Researcher: The surface the binder covers belongs to PaaC, a subunit of the bacterial phenylacetate-CoA oxygenase. It is mostly helical, with a few loops, and mixes greasy patches with charged ones. The binder is a 64-residue minibinder.
Target sequence: MLQTLINYTLYLADNALILAQRNAEWCGHGPILEQDIALTNISLDLLGQSRSFYQYAAQLINAEHPSAMPATEDSLAYLRDVFAFRNILMNELPNGDWGQTVLRQFFFSAYQFPLFERMKHSSDATLAAIAEKSLKEVTYHLRWSSEWVIRLGDGTEESHSRMEKALDELWTYTGEIFEPAPYEKAAVEAGFGVDATSLKDAWMERVSNILQEATLTVPAPRWMQTGGKEGKHSEHLGFVLAEMQFLQRAYPNATW
Starting binder sequence: MDEETLKRVLSVVKERIREFRESGKSSEEEIVRFIKELVSYLKEEGMEPQIALNLATVLYYKSR

Computed backbone of the complex, before any changes:
């Protein structure tokens, strides 16, 4: 019961954290462009969401397992191994080019929007409050990423071709969103979680409309990659964590 | 964050990272001290400590 709420909350936090890290990488490469500023702000929004969810998860963990060394938002972000992370595989993939980056953000925002619209009515008051606050951010993320997908798809021949490649690369990772983990199913049964399967039609309708406006074709059905929700990740998450967690792991008593 | 402020902050951080790398410092102790300075700057600009650490760390390792 409480463990289900903890695992569900960690899933929400891990998705936001890992995508935020990938988005923030763009400002590390080359000159800072105006689109990089907007994407970095989206990263900061996602970091704020992950922090709120980690703070709640830490509170729940500490209530269940009082300890001299309590969980914190920092310990959850920086001291957990690959197998403990519950993010979807799509969020840990390398950024690729700009088109792939904005397409991933679009796919995730198209999921987060109906997710948080439902979750703001959750029986868990804390999840509901975080979702309600975060929905305002996700509305902008969805609009911004949708506009970029359209611009690049219905742009030059080269930008369109790059978007076709990005779509082909990412599509096999989108199905995981709608395959609930055991803790997601249990969260729905308990009354505080959102049924991931129930979000698929709204997601597909929006994605189909935006891809059509971008002059892109929804890919044919294919085998979907899964496992991230249950701790089975690609090598890419290992690289993200190695860089993100290095200092906290090397200097666990440091204050930051 | 307002985009003009964020643009200024990111420019400052990236310039400081460039200068640090050009200095030739590379020991773990030197890197930790430098990242603490970046985090301090970001916190002065209003970022929460965890967010500041995340941003400083990702920019440090990805600014090459």
């Amino acid at each position: 019961m409480l463990q289900t709420l903890i695992n569900y909350t960690l899933y929400l936090a891990d998705n936001a954290l890992i995508l935020a890290q990938r988005n923030a990488e763009w400002c590390g490469h080359g000159p800072i462009l105006e689109q990089d500023i907007a994407l970095t702000n989206i990263s900061l929004d996602l970091l704020g969401q992950s922090r709120s969810f980690y703070q709640y998860a830490a509170q729940l963990i500490n209530a269940e397992h009082p300890s001299a060394m309590p969980a914190t938002e920092d310990s959850l972000a920086y001291l957990r191994d690959v197998f403990a992370f519950r993010n979807i595989l799509m969020n840990e993939l390398p950024n690729g080019d700009w088109g792939q980056t904005v397409l991933r953000q679009f796919f995730f925002s198209a999921y987060q929007f109906p997710l948080f619209e439902r979750m703001k009515h959750s029986s868990d008051a804390t999840l509901a409050a975080i979702a309600e606050k975060s929905l305002k951010e996700v509305t902008y993320h969805l609009r911004w990423s949708s506009e970029w997908v359209i611009r690049l798809g219905d742009g030059t021949e080269e930008s369109h071709s790059r978007m076709e490649k990005a779509l082909d690369e990412l599509w096999t990772y989108t199905g995981e969103i709608f395959e609930p983990a055991p803790y997601e199913k249990a969260a729905v049964e308990a009354g505080f979680g959102v049924d991931a399967t129930s979000l698929k039609d709204a997601w597909m309708e929006r994605v189909s409309n935006i891809l059509q406006e971008a002059t892109l074709t929804v890919p044919a059905p294919r085998w979907m990659q899964t496992g991230g929700k249950e701790g089975k990740h690609s090598e890419h998450l290992g690289f993200v964590l190695a860089e993100m967690q290095f200092l906290q792991r090397a200097y666990p008593n440091a204050t930051w | 964050m307002d985009e003009e402020t964020l643009k200024r902050v990111l420019s400052v951080v990236k310039e400081r990272i460039r200068e640090f790398r050009e200095s030739g410092k590379s020991s773990e102790e030197e890197i930790v001290r430098f990242i603490k300075e970046l985090v301090s700057y970001l916190k002065e600009e209003g970022m929460e400590p965890q967010i500041a650490l995340n941003l400083a760390t990702v920019l440090y390792y990805k600014s090459r």

Modeller: The binder's first helix lies by the target's Ile37, Thr40, Asn41 and Leu44, its second by Phe246, Leu247, Tyr251 and Trp256, and its third by Ala24, Leu47, Tyr78 and Glu243. All these structures, and the direction of every binding change discussed here, are computed predictions that no experiment has confirmed. The starting design is the first incumbent.

Researcher: Take tyrosine in place of the binder's Lys43. That lysine's side chain hydrogen-bonds to the backbone of the target's Trp256 and lies against its ring. What happens?

Modeller: The edit is predicted to diminish binding severely, so the incumbent stays. Tyr43 finds no steady target contact. Probably the loss of lysine's long, charged reach matters.

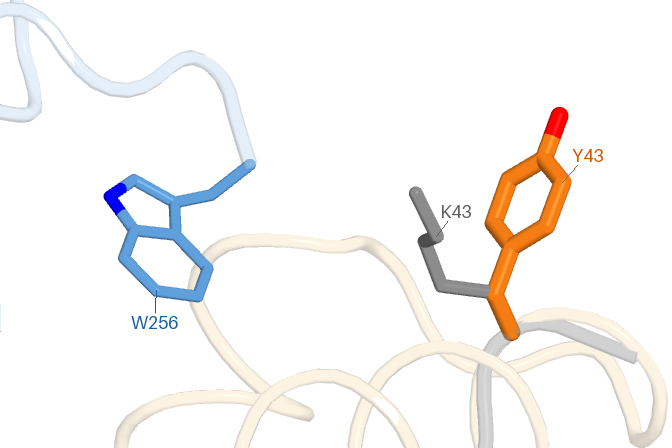
Tyrosine in place of the binder's Lys43 (old side chain gray, new one orange), near the target's Trp256 (blue). Only one of the repeated predictions is pictured each time, with dashes for its possible hydrogen bonds; only those that persist from model to model count as bonds in the text.

Researcher: Now a double mutant: arginine in place of Lys43 and asparagine in place of Val58. Val58 sits on the third helix against the target's Ala24 and Glu25.

Modeller: Affinity is expected to be reduced, plainly but less drastically, and neither edit is kept. Arg43 preserves both contacts with Trp256. Asn58 still touches Ala24 and gains a hydrogen bond to Gln21, but leaves Glu25. A polar group replacing a greasy one could be the cost, though the two edits aren't separated.

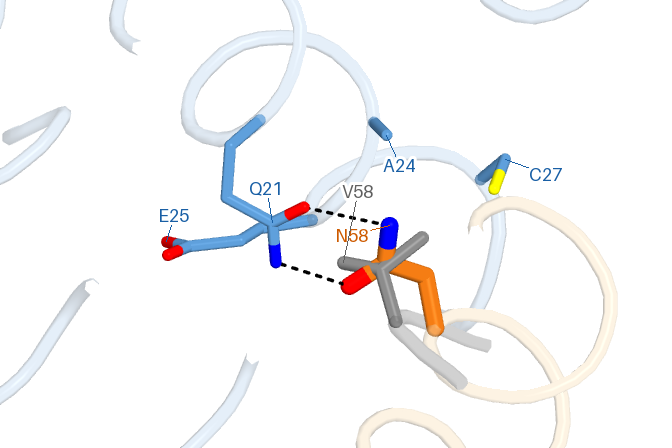
Asparagine in place of the binder's Val58, with the target's Gln21, Ala24, Glu25 and Cys27.

Researcher: At the first helix, consider glutamine in place of Met1 together with tryptophan in place of Leu6. Met1 offers a backbone hydrogen bond to the target's Asn41, while Leu6 nestles among Ile37, Thr40, Asn41 and Leu44.

Modeller: This mutant is predicted to bind far more weakly, and the incumbent holds. The model can't place the binder dependably, so there are no new contacts to interpret. Tryptophan's bulk may be too much for leucine's place, but the glutamine could contribute.

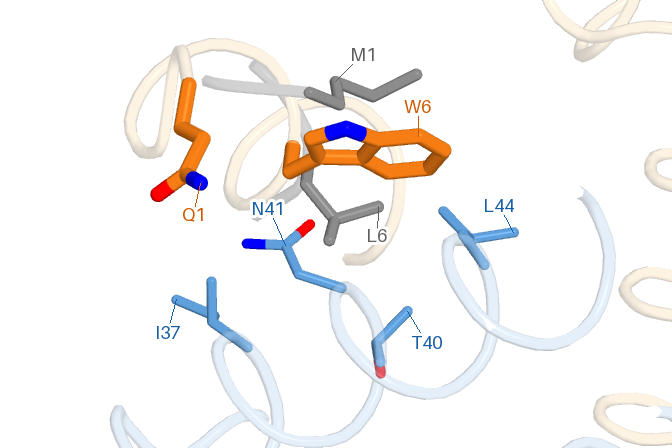
Glutamine in place of the binder's Met1 and tryptophan in place of Leu6, with the target's Ile37, Thr40, Asn41 and Leu44.

Researcher: What about glutamine in place of Asn54? The asparagine, on the third helix, touches the target's Leu47 and Tyr78 and hydrogen-bonds to Tyr78.

Modeller: The edit is expected to reduce affinity, by a clear but not extreme margin, and is dropped. Gln54 keeps the Tyr78 bond and adds one to Gln21, plus contact with Met244. Elsewhere, though, the binder's Gln50 loses its packing on Tyr78, so the longer side chain may disturb its neighbors.

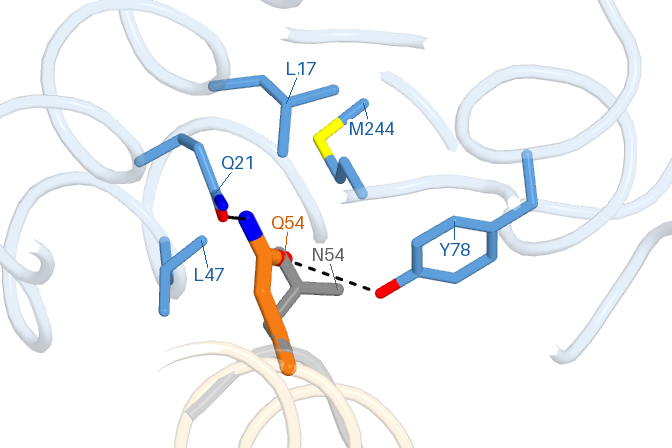
Glutamine in place of the binder's Asn54, with the target's Leu17, Gln21, Leu47, Tyr78 and Met244.

Researcher: Next, alanine in place of Val32, a second-helix residue resting against the target's Tyr251.

Modeller: Here the edit is predicted to boost binding by a large margin, and Ala32 joins the incumbent. It still touches Tyr251. Nearby, the binder's Lys36 gains a hydrogen bond to the backbone of Thr255, while Glu28 loses one to Tyr251. A smaller side chain may let the helix settle better, but these contacts alone don't account for so large a gain.

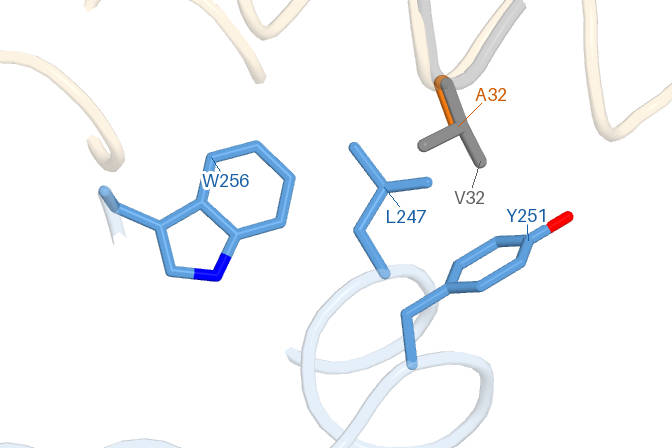
Alanine in place of the binder's Val32, with the target's Leu247, Tyr251 and Trp256.

Researcher: With Ala32 in place, try aspartate for Glu48 and glutamine for Ser63. Glu48 forms a salt bridge with the target's Arg51; Ser63 only grazes Gly28.

Modeller: Binding is predicted to diminish greatly, and both edits are discarded. Yet Asp48 retains the salt bridge and Gln63 still just grazes Gly28. The contacts don't explain the drop, nor show which edit causes it.

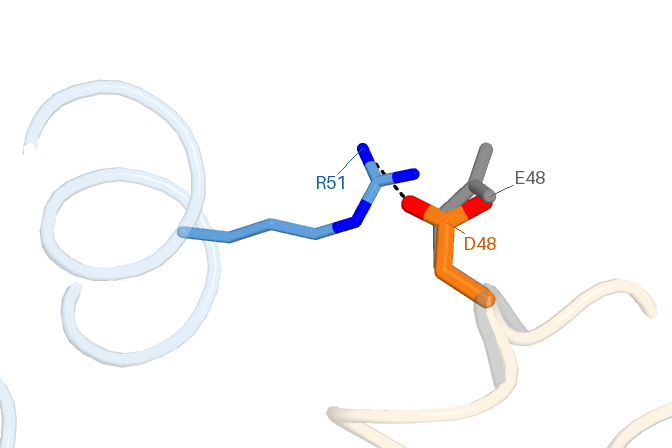
Aspartate in place of the binder's Glu48, with the target's Arg51.

Researcher: Consider threonine in place of Lys14 and lysine in place of Gln50. Lys14 hydrogen-bonds to the backbone of the target's Cys27 and Gly30. Gln50 bonds to Asp74 and to the backbone of Glu73, and touches Tyr78.

Modeller: A steep fall in affinity is expected, leaving the incumbent unchanged. Thr14 has no steady target contact, and Lys50 keeps only Asp74, now through a salt bridge. Threonine is probably too short to replace lysine's reach, though the shares of the two edits are unknown.

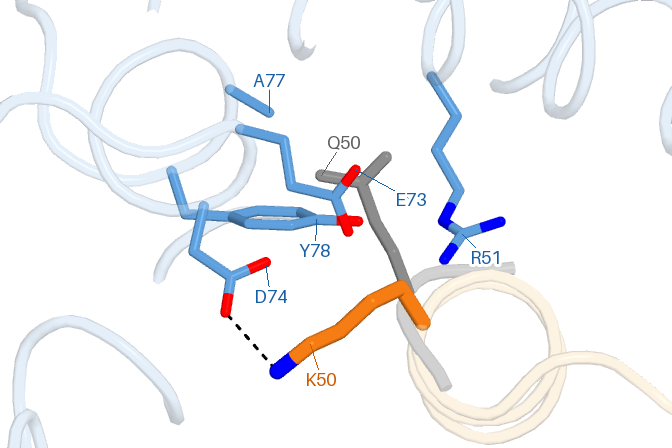
Lysine in place of the binder's Gln50, with the target's Arg51, Glu73, Asp74, Ala77 and Tyr78.

Researcher: On the second helix, what do aspartate for Glu29 and arginine for Lys36 do together? Glu29 scarcely meets the target's Tyr251; Lys36 bonds to the backbone of Thr255 and lies against Trp256.

Modeller: The pair is predicted to diminish binding heavily and goes no further. Arg36 repeats lysine's contacts, and Asp29 even gains hydrogen bonds to Tyr251. Nothing in the contacts explains the loss.

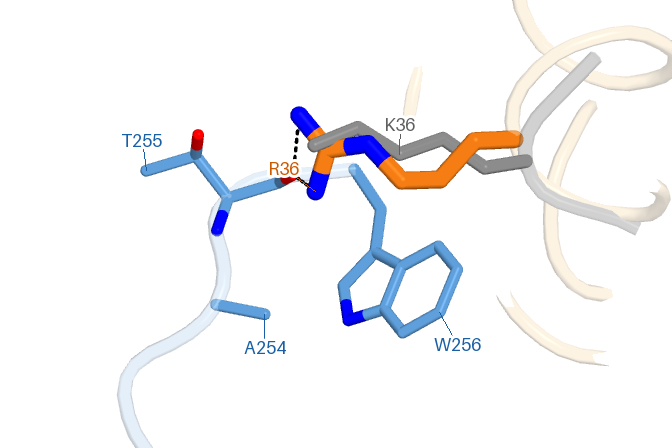
Arginine in place of the binder's Lys36, with the target's Ala254, Thr255 and Trp256.

Researcher: And histidine in place of Ile51, which packs against the target's Leu47?

Modeller: Affinity is expected to drop sharply, so Ile51 remains. His51 touches Leu44 and Leu47 and bonds to the backbone of Gly48, but the binder's Val39 and Glu48 lose packing on Trp256 and Arg51. A polar ring is probably a poor match for a leucine-rich patch.

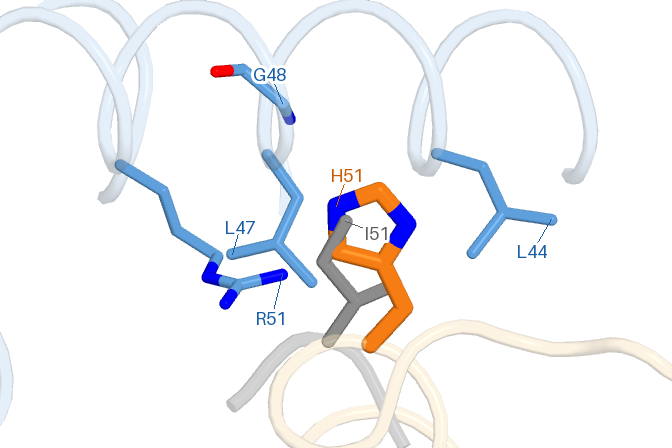
Histidine in place of the binder's Ile51, with the target's Leu44, Leu47, Gly48 and Arg51.

Researcher: Now methionine for Glu3 and tryptophan for Glu48. Glu3 touches the target's Ile37 but sits near Glu34, a like charge; Glu48 has its salt bridge with Arg51.

Modeller: The double mutant is predicted to be a much weaker binder, and the incumbent survives. Met3 escapes the like charge and touches Ile37 and Ala38. Trp48 still packs on Arg51 but can't form a salt bridge, a likely cost, though the edits came as a pair.

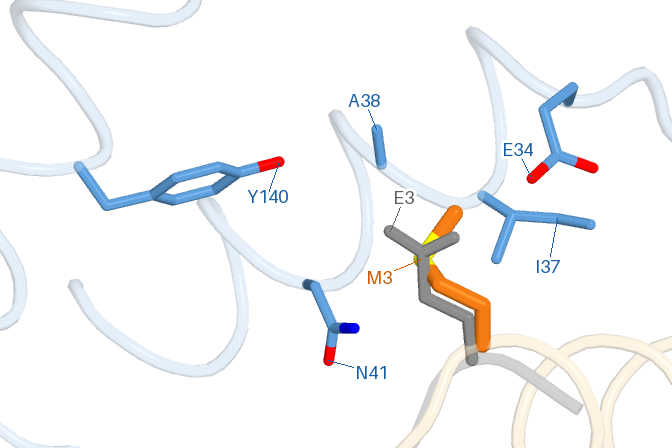
Methionine in place of the binder's Glu3, with the target's Glu34, Ile37, Ala38, Asn41 and Tyr140.

Researcher: Near the end of the third helix, take asparagine for Tyr61 and arginine for Lys62. Tyr61 packs on the target's Glu243; Lys62 forms a salt bridge with Glu243 and touches Glu25.

Modeller: Predicted binding is essentially unchanged, and the edits aren't adopted. Asn61 hydrogen-bonds to the backbone of Glu243. Arg62 has salt bridges to both Glu25 and Glu243, but comes near Arg22, a like charge. Gains and costs may roughly cancel.

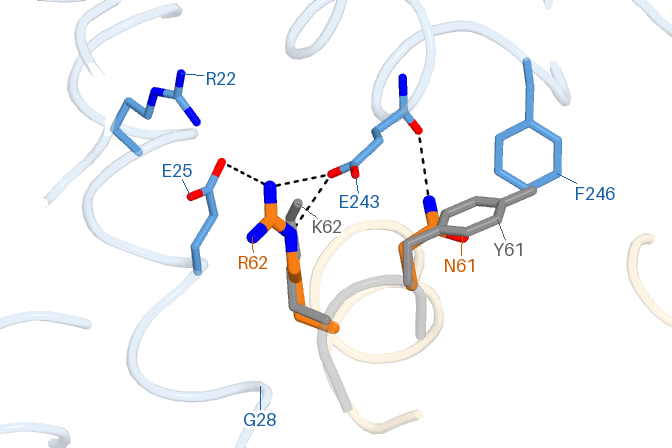
Asparagine in place of the binder's Tyr61 and arginine in place of Lys62, with the target's Arg22, Glu25, Gly28, Glu243 and Phe246.

Researcher: Return to Met1, with its backbone bond to the target's Asn41. What does tyrosine do there?

Modeller: It is expected to reduce affinity strongly; Met1 stays. Tyr1 keeps the backbone bond and adds contact with Leu44, so the visible contacts don't reveal the problem.

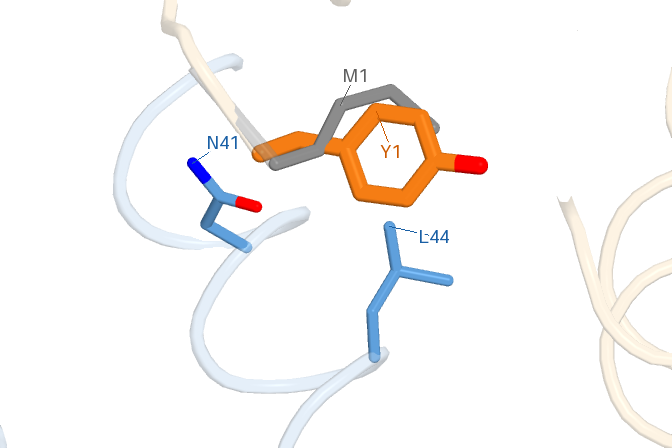
Tyrosine in place of the binder's Met1, with the target's Asn41 and Leu44.

Researcher: Try phenylalanine in place of Asn54, which in the incumbent touches the target's Gln21, Leu47 and Tyr78 and hydrogen-bonds to Tyr78.

Modeller: No real change in binding is predicted, so Asn54 is retained. Phe54 gives up the Tyr78 bond but packs on Ala20, Gln21, Ala24, Leu44 and Leu47. Greasy contact probably makes up for the lost hydrogen bond.

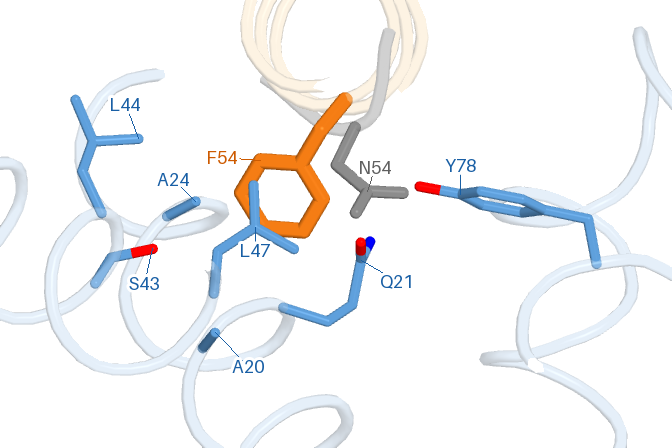
Phenylalanine in place of the binder's Asn54, with the target's Ala20, Gln21, Ala24, Ser43, Leu44, Leu47 and Tyr78.

Researcher: What of phenylalanine in place of Leu10, a first-helix residue touching the target's Cys27 and Thr40?

Modeller: The edit is predicted to diminish binding by a wide margin and is rejected. Phe10 keeps Cys27 but loses Thr40, and the binder's Lys14 loses its bond to the backbone of Cys27. The larger ring probably fits poorly.

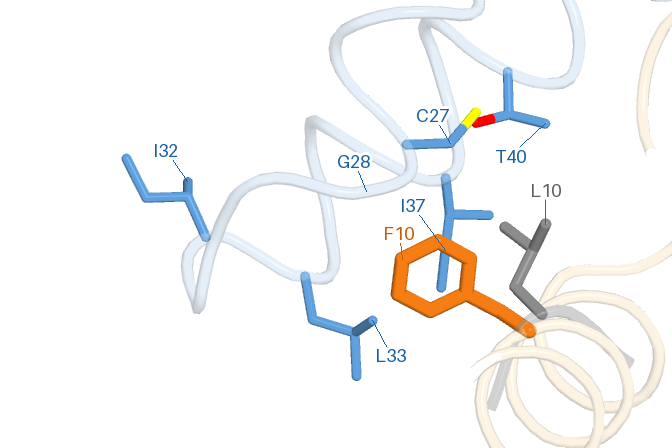
Phenylalanine in place of the binder's Leu10, with the target's Cys27, Gly28, Ile32, Leu33, Ile37 and Thr40.

Researcher: And phenylalanine in place of Leu6, the residue among the target's Ile37, Thr40, Asn41 and Leu44?

Modeller: A plain reduction in affinity is expected, and Leu6 stays. Phe6 reaches Cys27, Leu33 and Asp36 while keeping Ile37 and Thr40, but leaves Asn41 and Leu44. Again, leucine's smaller size may suit the spot better.

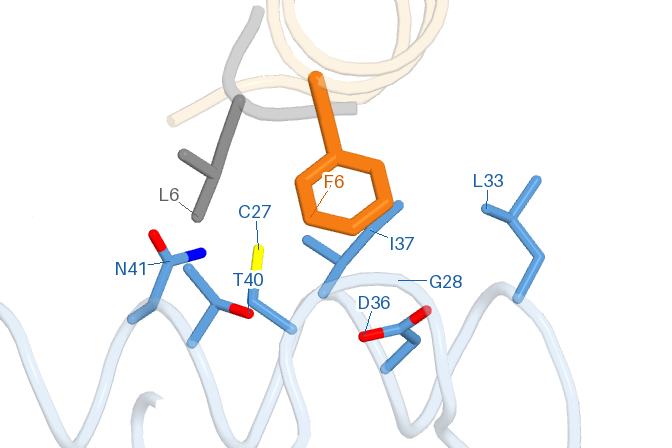
Phenylalanine in place of the binder's Leu6, with the target's Cys27, Gly28, Leu33, Asp36, Ile37, Thr40 and Asn41.

Researcher: Consider phenylalanine at two neighbors at once, in place of Leu53 and Asn54. Leu53 touches the target's Tyr78, Gln248 and Trp256; Asn54 has the contacts already described.

Modeller: This mutant is predicted to boost binding, clearly though not hugely, and both edits enter the incumbent. Phe53 keeps leucine's contacts and adds Leu247; Phe54 packs as it does alone. Since Phe54 alone changes little, the gain seems to need Phe53, whose aromatic ring may suit Tyr78 and Trp256. Phe53 alone is untested.

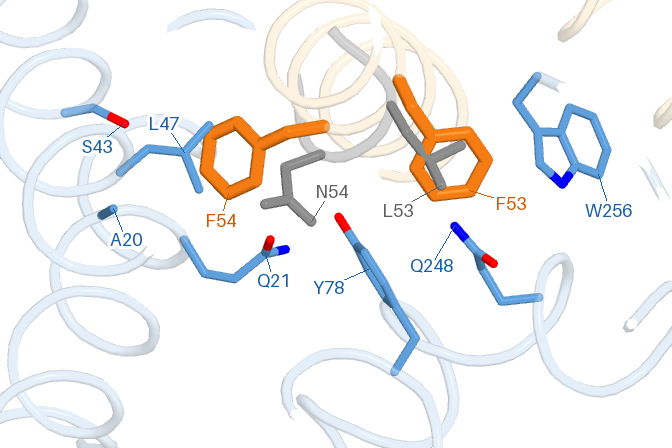
Phenylalanine in place of the binder's Leu53 and Asn54, with the target's Ala20, Gln21, Ser43, Leu47, Tyr78, Gln248 and Trp256.

Researcher: On that background, take arginine for Leu6 and glutamine for Glu29. Leu6 now touches the target's Ile37, Thr40 and Asn41; Glu29 still scarcely meets Tyr251.

Modeller: Affinity is expected to fall steeply, and neither edit is kept. Arg6 holds only Asn41, with a hydrogen bond, and Gln29 adds nothing new. A charge replacing a greasy side chain beside Ile37 is a likely cause, though Gln29 isn't ruled out.

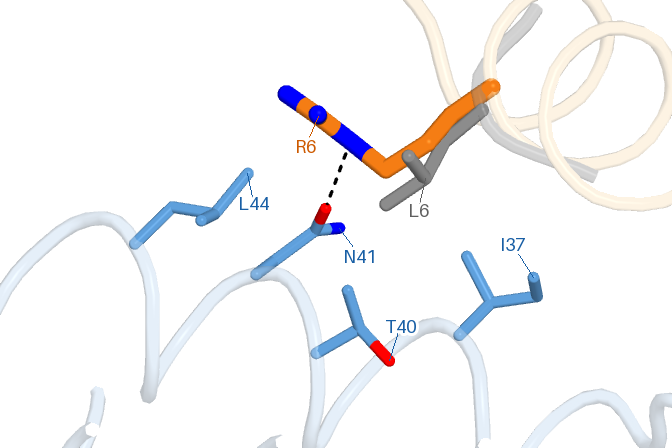
Arginine in place of the binder's Leu6, with the target's Ile37, Thr40, Asn41 and Leu44.

Researcher: Which design stands as the overall best?

Modeller: The one carrying Ala32, Phe53 and Phe54, predicted to bind far better than the starting design.
Final binder sequence: MDEETLKRVLSVVKERIREFRESGKSSEEEIARFIKELVSYLKEEGMEPQIAFFLATVLYYKSR

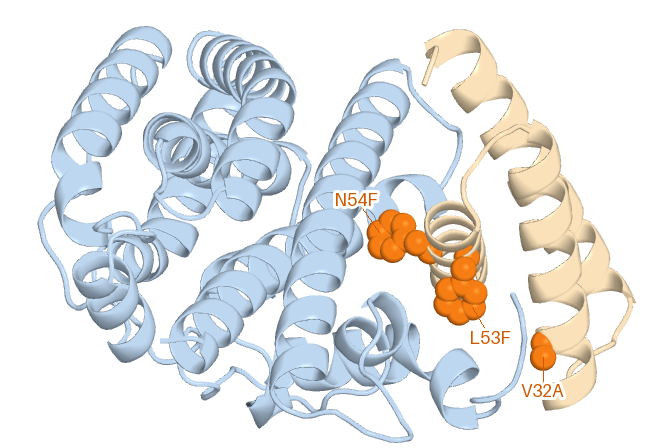
The whole final complex, with the target pale blue, the binder pale orange and the side chains that differ from the start shown as orange spheres.

Researcher: So what does this target want from a binder?

Modeller: On the third helix, the predictions favor phenylalanines at 53 and 54, facing the target's Tyr78 and Trp256 and its Ala20, Ala24 and Leu47. Position 51 favors greasy isoleucine over histidine. On the second helix, small alanine at 32 is preferred to valine beside Tyr251.

Researcher: And the first helix?

Modeller: Leucine at 6 and 10. Phenylalanine does worse at both, and the paired edits bringing tryptophan or arginine to 6 fare badly too. Met1 is also best left alone, for reasons the contacts don't show.

Researcher: Where does charge belong?

Modeller: Lysine at 43 reaches the backbone of Trp256, and tyrosine there is heavily penalized. Lys14, reaching the backbone of Cys27 and Gly30, and Glu48, paired with Arg51, also look worth keeping, but their edits were only tried in pairs. Positions 61 and 62 seem more tolerant, at least when changed together. Avoid bulk on the first helix and polar groups in the leucine patch, and don't assume that a preserved contact means preserved binding: several mutants keep theirs and are still predicted to be much weaker.